# A nanobody against Csm2, substitution by substitution

Our target is the CRISPR system Cms protein Csm2, from Bacteroidota: MPTKIHPSILTNGITDVEPFREWGQHLATARDEKGRDAKLTTAQIRKFFGEVKKIQADFENKKGEIILLTPKLAYAVGRDKGKIGLKSLYDLLTPLIAEINKDKARFRVFVQVFEAIVAYHKEFVKE

Our starting binder is a nanobody: QVQLQESGGGLVQPGGSLRLSCAASGFTDEILYNRWYRQAPGEEREFVAFILNPLGITNYADSVKGRFTISRDNGKNTLYLQMNSLKPEDTAVYFCVATTEGLDTSWGQGTQVTVSS

In silico complex, binder last:
Amino acid sequence: MPTKIHPSILTNGITDVEPFREWGQHLATARDEKGRDAKLTTAQIRKFFGEVKKIQADFENKKGEIILLTPKLAYAVGRDKGKIGLKSLYDLLTPLIAEINKDKARFRVFVQVFEAIVAYHKEFVKE
Amino acid sequence: QVQLQESGGGLVQPGGSLRLSCAASGFTDEILYNRWYRQAPGEEREFVAFILNPLGITNYADSVKGRFTISRDNGKNTLYLQMNSLKPEDTAVYFCVATTEGLDTSWGQGTQVTVSS
């Protein structure tokens, strides 16, 4: 299992990127208990990454939307029938989202974490 | 769609150096990260190096660590691969690769590097 990313990263800053590589690989290659493909797809990660980038582009007007990412992720997980890839993204991101508190510096670190995971996911996913 | 053009390949003796360049144009999204891949005749394409633009995180294949350095200029126009201490096994076509923030991936056409004793 990938190394947990504790919400304290939002205030302490990034000191180790290996957990991001581990998470990117896990999301891109996840299998269910029968060995069937359960990965997070490029389309799925693009959707949520795109929403985060839109908030970043207009932070002062959109910072209130950050907490709403959690129910959007939960809805998507339900529609995906709880497949491991998207569920793992939910489990990874929601503790971080809960601690942003509309803080610009915390949001910046959150975006950096997500950007790294997105890049590593793309490195490992079969397209 | 990002368009990529490699240059700087050529013939070099073992132990020599080359610097590859890759010019990027035609993009509508910011580039999230870049890679170099290589392909020797009859082989599958092989990962060489990776750079994540926002944090400057780099990663290298074990076979090139300590010898190759990936970098970008501040304007995000040009990707580089500095290749030092070249060996015959580094002979390949080298491709630059870009993935945008929209997660679209583009490949260059490649530049030939030949290391010959």
């Amino acid at each position: 299992m990938p190394t947990k990313i504790h919400p304290s990263i939002l205030t302490n800053g990034i000191t180790d990127v290996e957990p991001f590589r581990e998470w990117g690989q896990h999301l891109a290659t996840a299998r269910d208990e029968k060995g069937r493909d359960a990965k997070l797809t490029t389309a799925q990660i693009r959707k949520f990454f795109g929403e985060v980038k839109k908030i970043q582009a207009d932070f002062e007007n959109k910072k209130g939307e950050i907490i709403l990412l959690t129910p959007k992720l939960a809805y998507a997980v339900g529609r995906d029938k709880g497949k491991i890839g998207l569920k793992s993204l939910y489990d990874l991101l929601t503790p971080l989202i809960a601690e942003i508190n509309k803080d610009k510096a915390r949001f910046r670190v959150f975006v950096q974490v997500f950007e790294a995971i997105v890049a590593y996911h793309k490195e490992f996913v079969k397209e | 769609q990002v368009q990529l053009q490699e240059s700087g390949g050529g013939l070099v003796q073992p132990g020599g150096s080359l610097r590859l360049s890759c010019a990027a144009s035609g993009f509508t999204d910011e580039i999230l990260y870049n890679r170099w891949y290589r392909q020797a005749p009859g082989e599958e394409r092989e990962f060489v190096a990776f750079i994540l633009n926002p944090l400057g995180i780099t990663n290298y294949a074990d076979s090139v660590k300590g010898r190759f350095t990936i970098s970008r200029d501040n304007g995000k126009n040009t990707l580089y691969l500095q290749m030092n201490s070249l060996k015959p096994e580094d002979t390949a076509v080298y491709f630059c690769v870009a993935t945008t923030e929209g997660l679209d991936t583009s490949w260059g056409q490649g530049t030939q590097v030949t290391v010959s004793s």

The site is mostly helical. It combines nonpolar and aromatic target residues, including Phe49, Val118, Ala119 and Tyr120, with charged ones: Arg46, Lys53, Glu115, Lys122 and Glu123. Numbering runs sequentially along each chain, without an antibody scheme. None of these binders has been made or assayed; every structure and binding effect is a prediction.

## F50V/L103F

We begin with the binder's Phe50, in CDR2, which rests on the target's Ala119, Tyr120 and Glu123. Leu103, in CDR3, lies against Thr42, Arg46 and Val118 and makes a backbone hydrogen bond to Lys122.

The mutant scores far below the start, which remains the running best. No reliable pose emerges. Valine may leave a gap, or phenylalanine may crowd its neighbors; we cannot tell which.

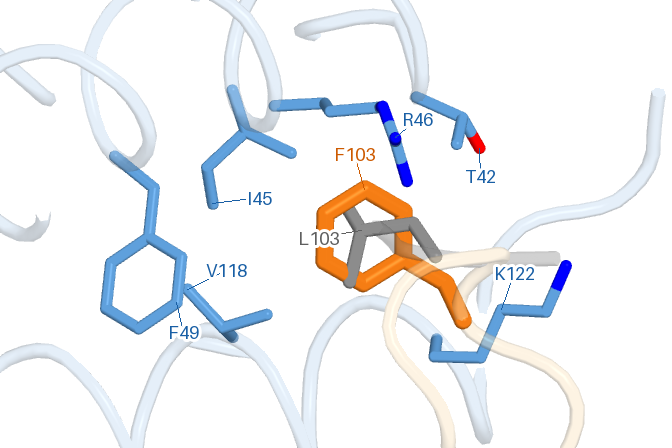
L103F near target Arg46, Phe49 and Val118, with the old side chain gray, the new one orange and target residues blue. Only one of the repeated predictions is pictured each time, with dashes for its possible hydrogen bonds; the discussion ignores those that don't recur across predictions.

## D104Y/T105D

In CDR3, Asp104 forms a salt bridge with the target's Arg46, while Thr105 only grazes Lys122.

The predicted effect is positive, and this becomes the running best. Tyr104 packs against Arg46, and Asp105 pairs with Lys122. Nearby, the binder's Tyr37 and Phe47 reach Glu123, while Tyr33 loses Lys122 and Glu123. Both basic target residues now have a suitable partner, which may explain the gain, though neither substitution can claim it alone.

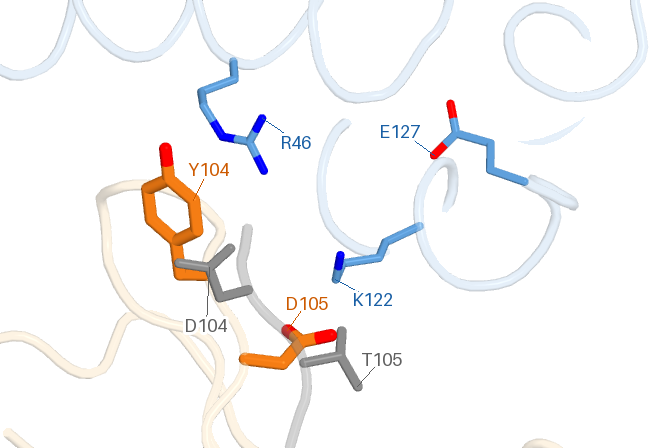
D104Y/T105D with target Arg46, Lys122 and Glu127.

## L32H

Leu32, in CDR1, sits against the target's Phe49 and Glu115.

Histidine is strongly disfavored by the calculation, and we keep leucine. The binder has no dependable placement. A flat, polar ring probably replaces leucine poorly beside Phe49.

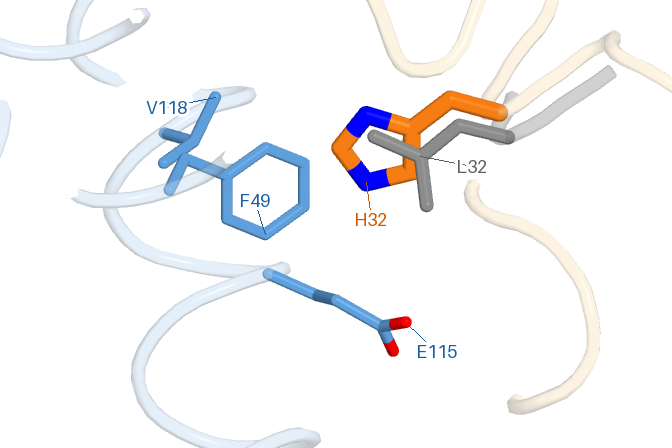
L32H with target Phe49, Glu115 and Val118.

## Y33I/N59H

Tyr33 of CDR1 touches the target's Ala119, and Asn59 of CDR2 touches Tyr120.

The mutant scores about level with the running best and is set aside. Ile33 still meets Ala119, while His59 keeps Tyr120 and adds Arg21. Preserving the existing packing may be enough to break even, and the added contact brings no evident benefit.

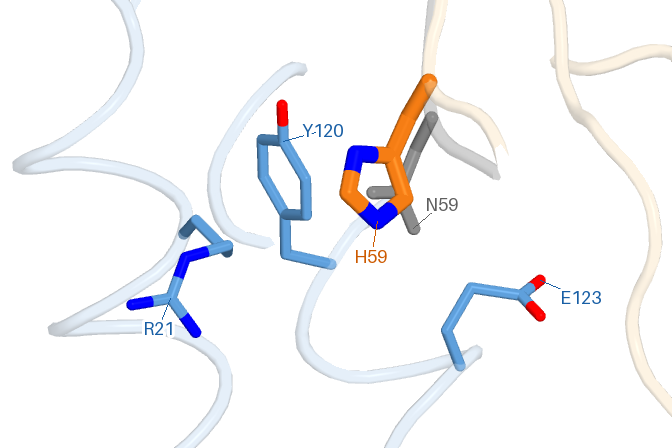
N59H with target Arg21, Tyr120 and Glu123.

## R35W

Arg35, in CDR1, has a salt bridge to the target's Glu123 but also lies near the positively charged Lys122.

Tryptophan is predicted to boost binding, so we carry it forward. Its ring packs on Ala119 and Lys122. The binder's Tyr33 gains contacts with Glu115 and Val118, including a hydrogen bond to the Glu115 backbone, while Tyr37 and Phe50 let go of Glu123 and Thr99 leaves Lys122. Relieving repulsion and covering nonpolar surface apparently outweigh the lost salt bridge.

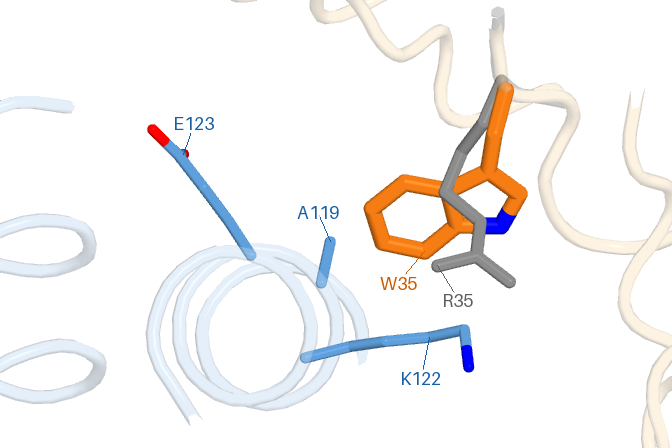
R35W with target Ala119, Lys122 and Glu123.

## P54S/L55I

In CDR2, Pro54 just brushes the target's Glu115, and Leu55 packs against Gln112.

The modelled interaction gets much stronger, giving us a new running best. Ser54 hydrogen-bonds to Glu115, and Ile55 keeps the Gln112 contact. Serine offers the carboxylate a donor that proline lacks, a plausible reason for the gain, although isoleucine's shape may contribute too.

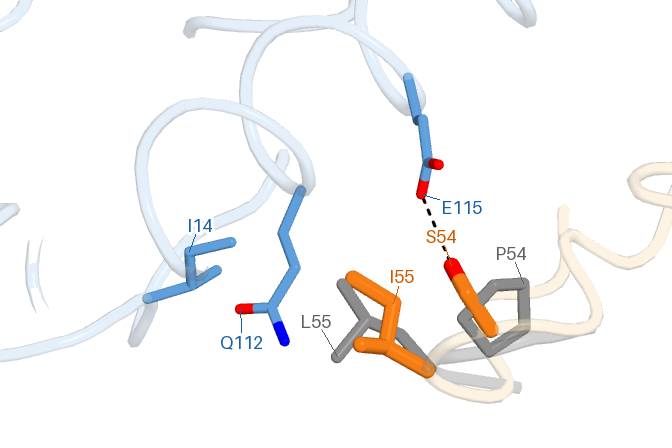
P54S/L55I with target Ile14, Gln112 and Glu115.

## I55T/L103V

Ile55 rests on the target's Gln112. Leu103 now packs against Arg46, Phe49 and Val118, with a backbone hydrogen bond to Arg46.

Here the predicted effect is strongly negative, and the running best stands. Thr55 still touches Gln112, but Val103 retains only the backbone bond. The binder's Leu32 shifts from Glu115 to Lys53, Glu101 loses its salt bridge, and Tyr104 leaves Arg46. Valine may be too short to anchor the loop, though threonine could share the blame.

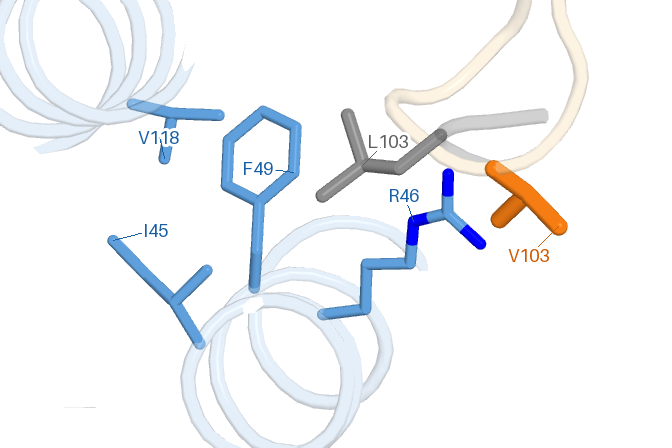
L103V with target Ile45, Arg46, Phe49 and Val118.

## D29S/E101N

Asp29, in CDR1, has no lasting contact with the target. Glu101, in CDR3, packs against Lys53 and forms a salt bridge with it.

Predicted binding is essentially unchanged, so neither substitution is kept. Ser29 also lacks a steady partner, and Asn101 hydrogen-bonds to Lys53. A neutral polar group seems able to stand in for the charge.

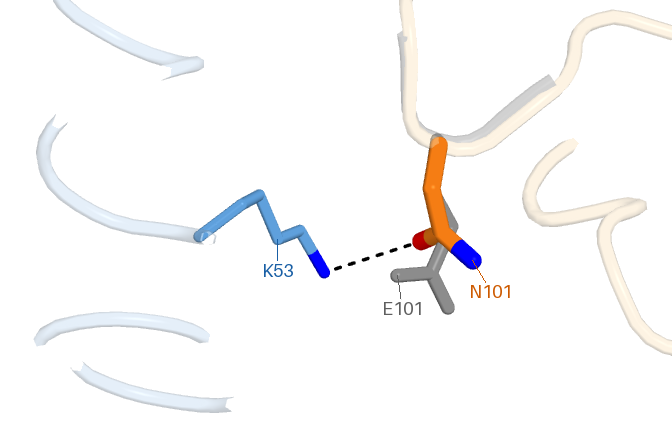
E101N with target Lys53.

## S54R/L103N

Ser54 donates its hydrogen bond to the target's Glu115, and Leu103 spans Arg46, Phe49 and Val118.

This pair is predicted to diminish binding sharply, and we discard it. Arg54 forms a salt bridge with Glu115 but approaches the like-charged Lys53. Asn103 holds Arg46 yet loses Phe49 and Val118, while the binder's Leu32 loses Glu115 and Gly102 loses its bond to Arg46. Repulsion and missing hydrophobic packing could both contribute.

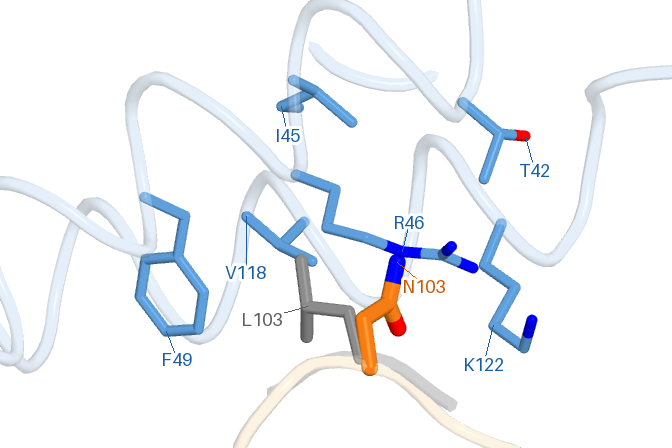
L103N with target Arg46, Phe49 and Val118.

## E101W

We return to Glu101, the salt-bridge partner of the target's Lys53.

With tryptophan, the modelled interaction gets weaker, so glutamate stays. Trp101 packs on Lys53 without a salt bridge. Since asparagine was tolerated, lost charge alone is an unlikely explanation; a bulky, largely nonpolar ring may suit this spot poorly.

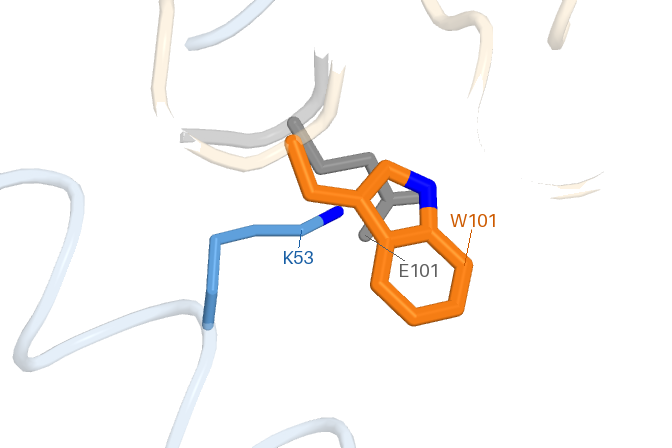
E101W with target Lys53.

## E101I/L103I

These substitutions replace Glu101, paired with the target's Lys53, and Leu103, seated against Arg46, Phe49 and Val118.

The mutant scores below the running best and is dropped. Ile101 only packs against Lys53. Ile103 keeps Phe49 and the backbone bond, but no longer packs on Arg46 or Val118, and the binder's Leu32 again loses Glu115. Either a nonpolar residue at 101 or the earlier branching of isoleucine at 103 could be responsible.

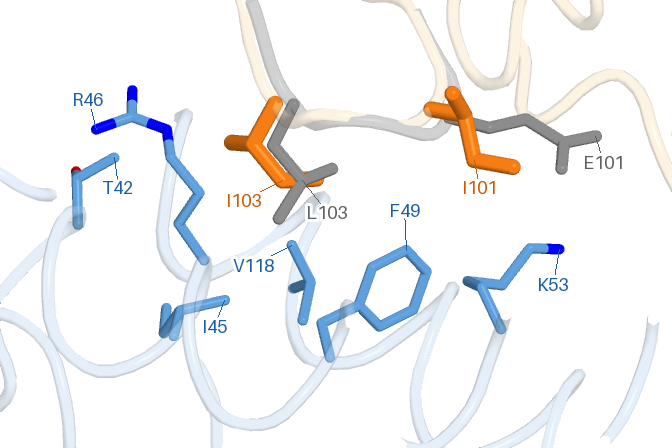
E101I/L103I with target Arg46, Phe49, Lys53 and Val118.

## F50K/D105W

Phe50 covers the target's Ala119 and Tyr120, and Asp105 pairs with Lys122.

The calculation heavily disfavors this mutant, leaving the running best intact. The pose is too uncertain to read contacts from. Putting charge on a nonpolar patch and removing Lys122's acidic partner are both plausible costs.

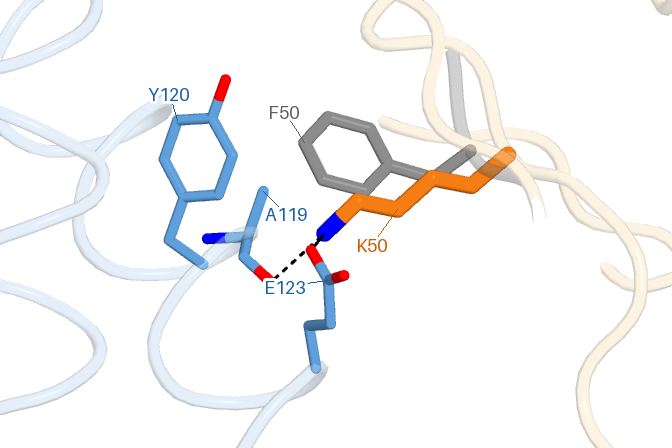
F50K with target Ala119, Tyr120 and Glu123.

## I55V/L103V

Each position gives up a carbon: Ile55 against the target's Gln112, and Leu103 against Arg46, Phe49 and Val118.

The result scores far below the running best, which we retain. Val55 still meets Gln112, but Val103 touches only Phe49. The binder's Gly102 and Tyr104 lose Arg46, although Asp105 gains a salt bridge to it. Both Val103 mutants fare badly, which points toward that substitution, but both also alter position 55.

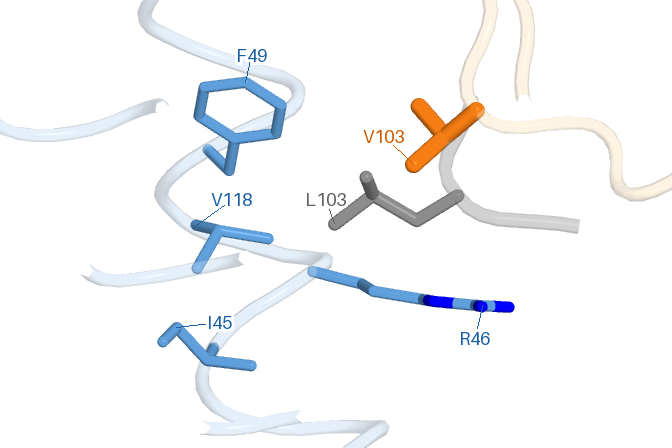
L103V with target Ile45, Arg46, Phe49 and Val118.

## G102S

Gly102, in CDR3, hydrogen-bonds through its backbone to the target's Arg46.

The predicted effect is neutral, and glycine remains. Ser102 makes only glancing contact with Arg46, suggesting that this hydrogen bond is dispensable.

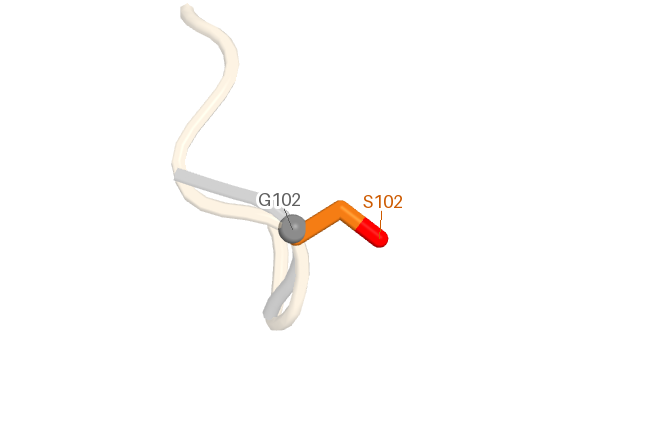
G102S, with no target residue close enough to be drawn.

## E101D

This substitution shortens Glu101, which reaches the target's Lys53, while preserving its charge.

The calculation favors neither version, so we keep glutamate. Asp101 scarcely touches Phe49 or Lys53. The salt bridge thus appears optional, and the penalty for tryptophan may owe more to what it introduces than to what it removes.

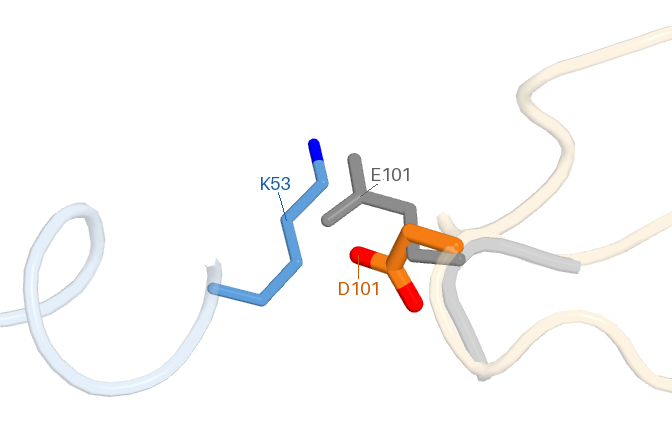
E101D with target Lys53.

## What Csm2 wants from a binder

The best design combines D104Y/T105D, R35W and P54S/L55I. It scores far above the start and has a confidently predicted interface.

Its sequence is: QVQLQESGGGLVQPGGSLRLSCAASGFTDEILYNWWYRQAPGEEREFVAFILNSIGITNYADSVKGRFTISRDNGKNTLYLQMNSLKPEDTAVYFCVATTEGLYDSWGQGTQVTVSS

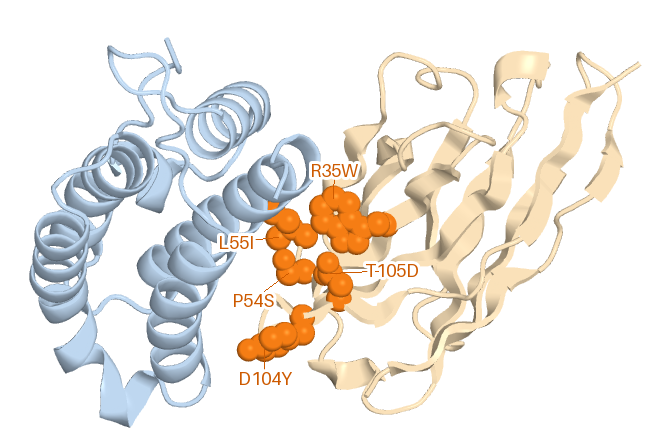
The final complex, with the target pale blue, the binder pale orange and side chains that differ from the start as orange spheres.

The predictions favor a hydrophobic center: the binder's Leu32 against the target's Phe49, Leu103 across Arg46, Phe49 and Val118, Phe50 over Ala119 and Tyr120, and Trp35 on Ala119 and Lys122. The evidence is cleanest at 32 and 35, since 50 and 103 only ever change alongside other positions.

Around that center, they favor a small hydrogen-bond donor at 54 for the target's Glu115, paired with isoleucine at 55 against Gln112, and an aromatic residue at 104 on Arg46, paired with an acid at 105 for Lys122. Position 101 tolerates glutamate, aspartate or asparagine.

The calculations argue against histidine at 32, replacing Phe50 or Leu103, large nonpolar residues at 101, and positive charges near the target's lysines, even where those charges make a salt bridge.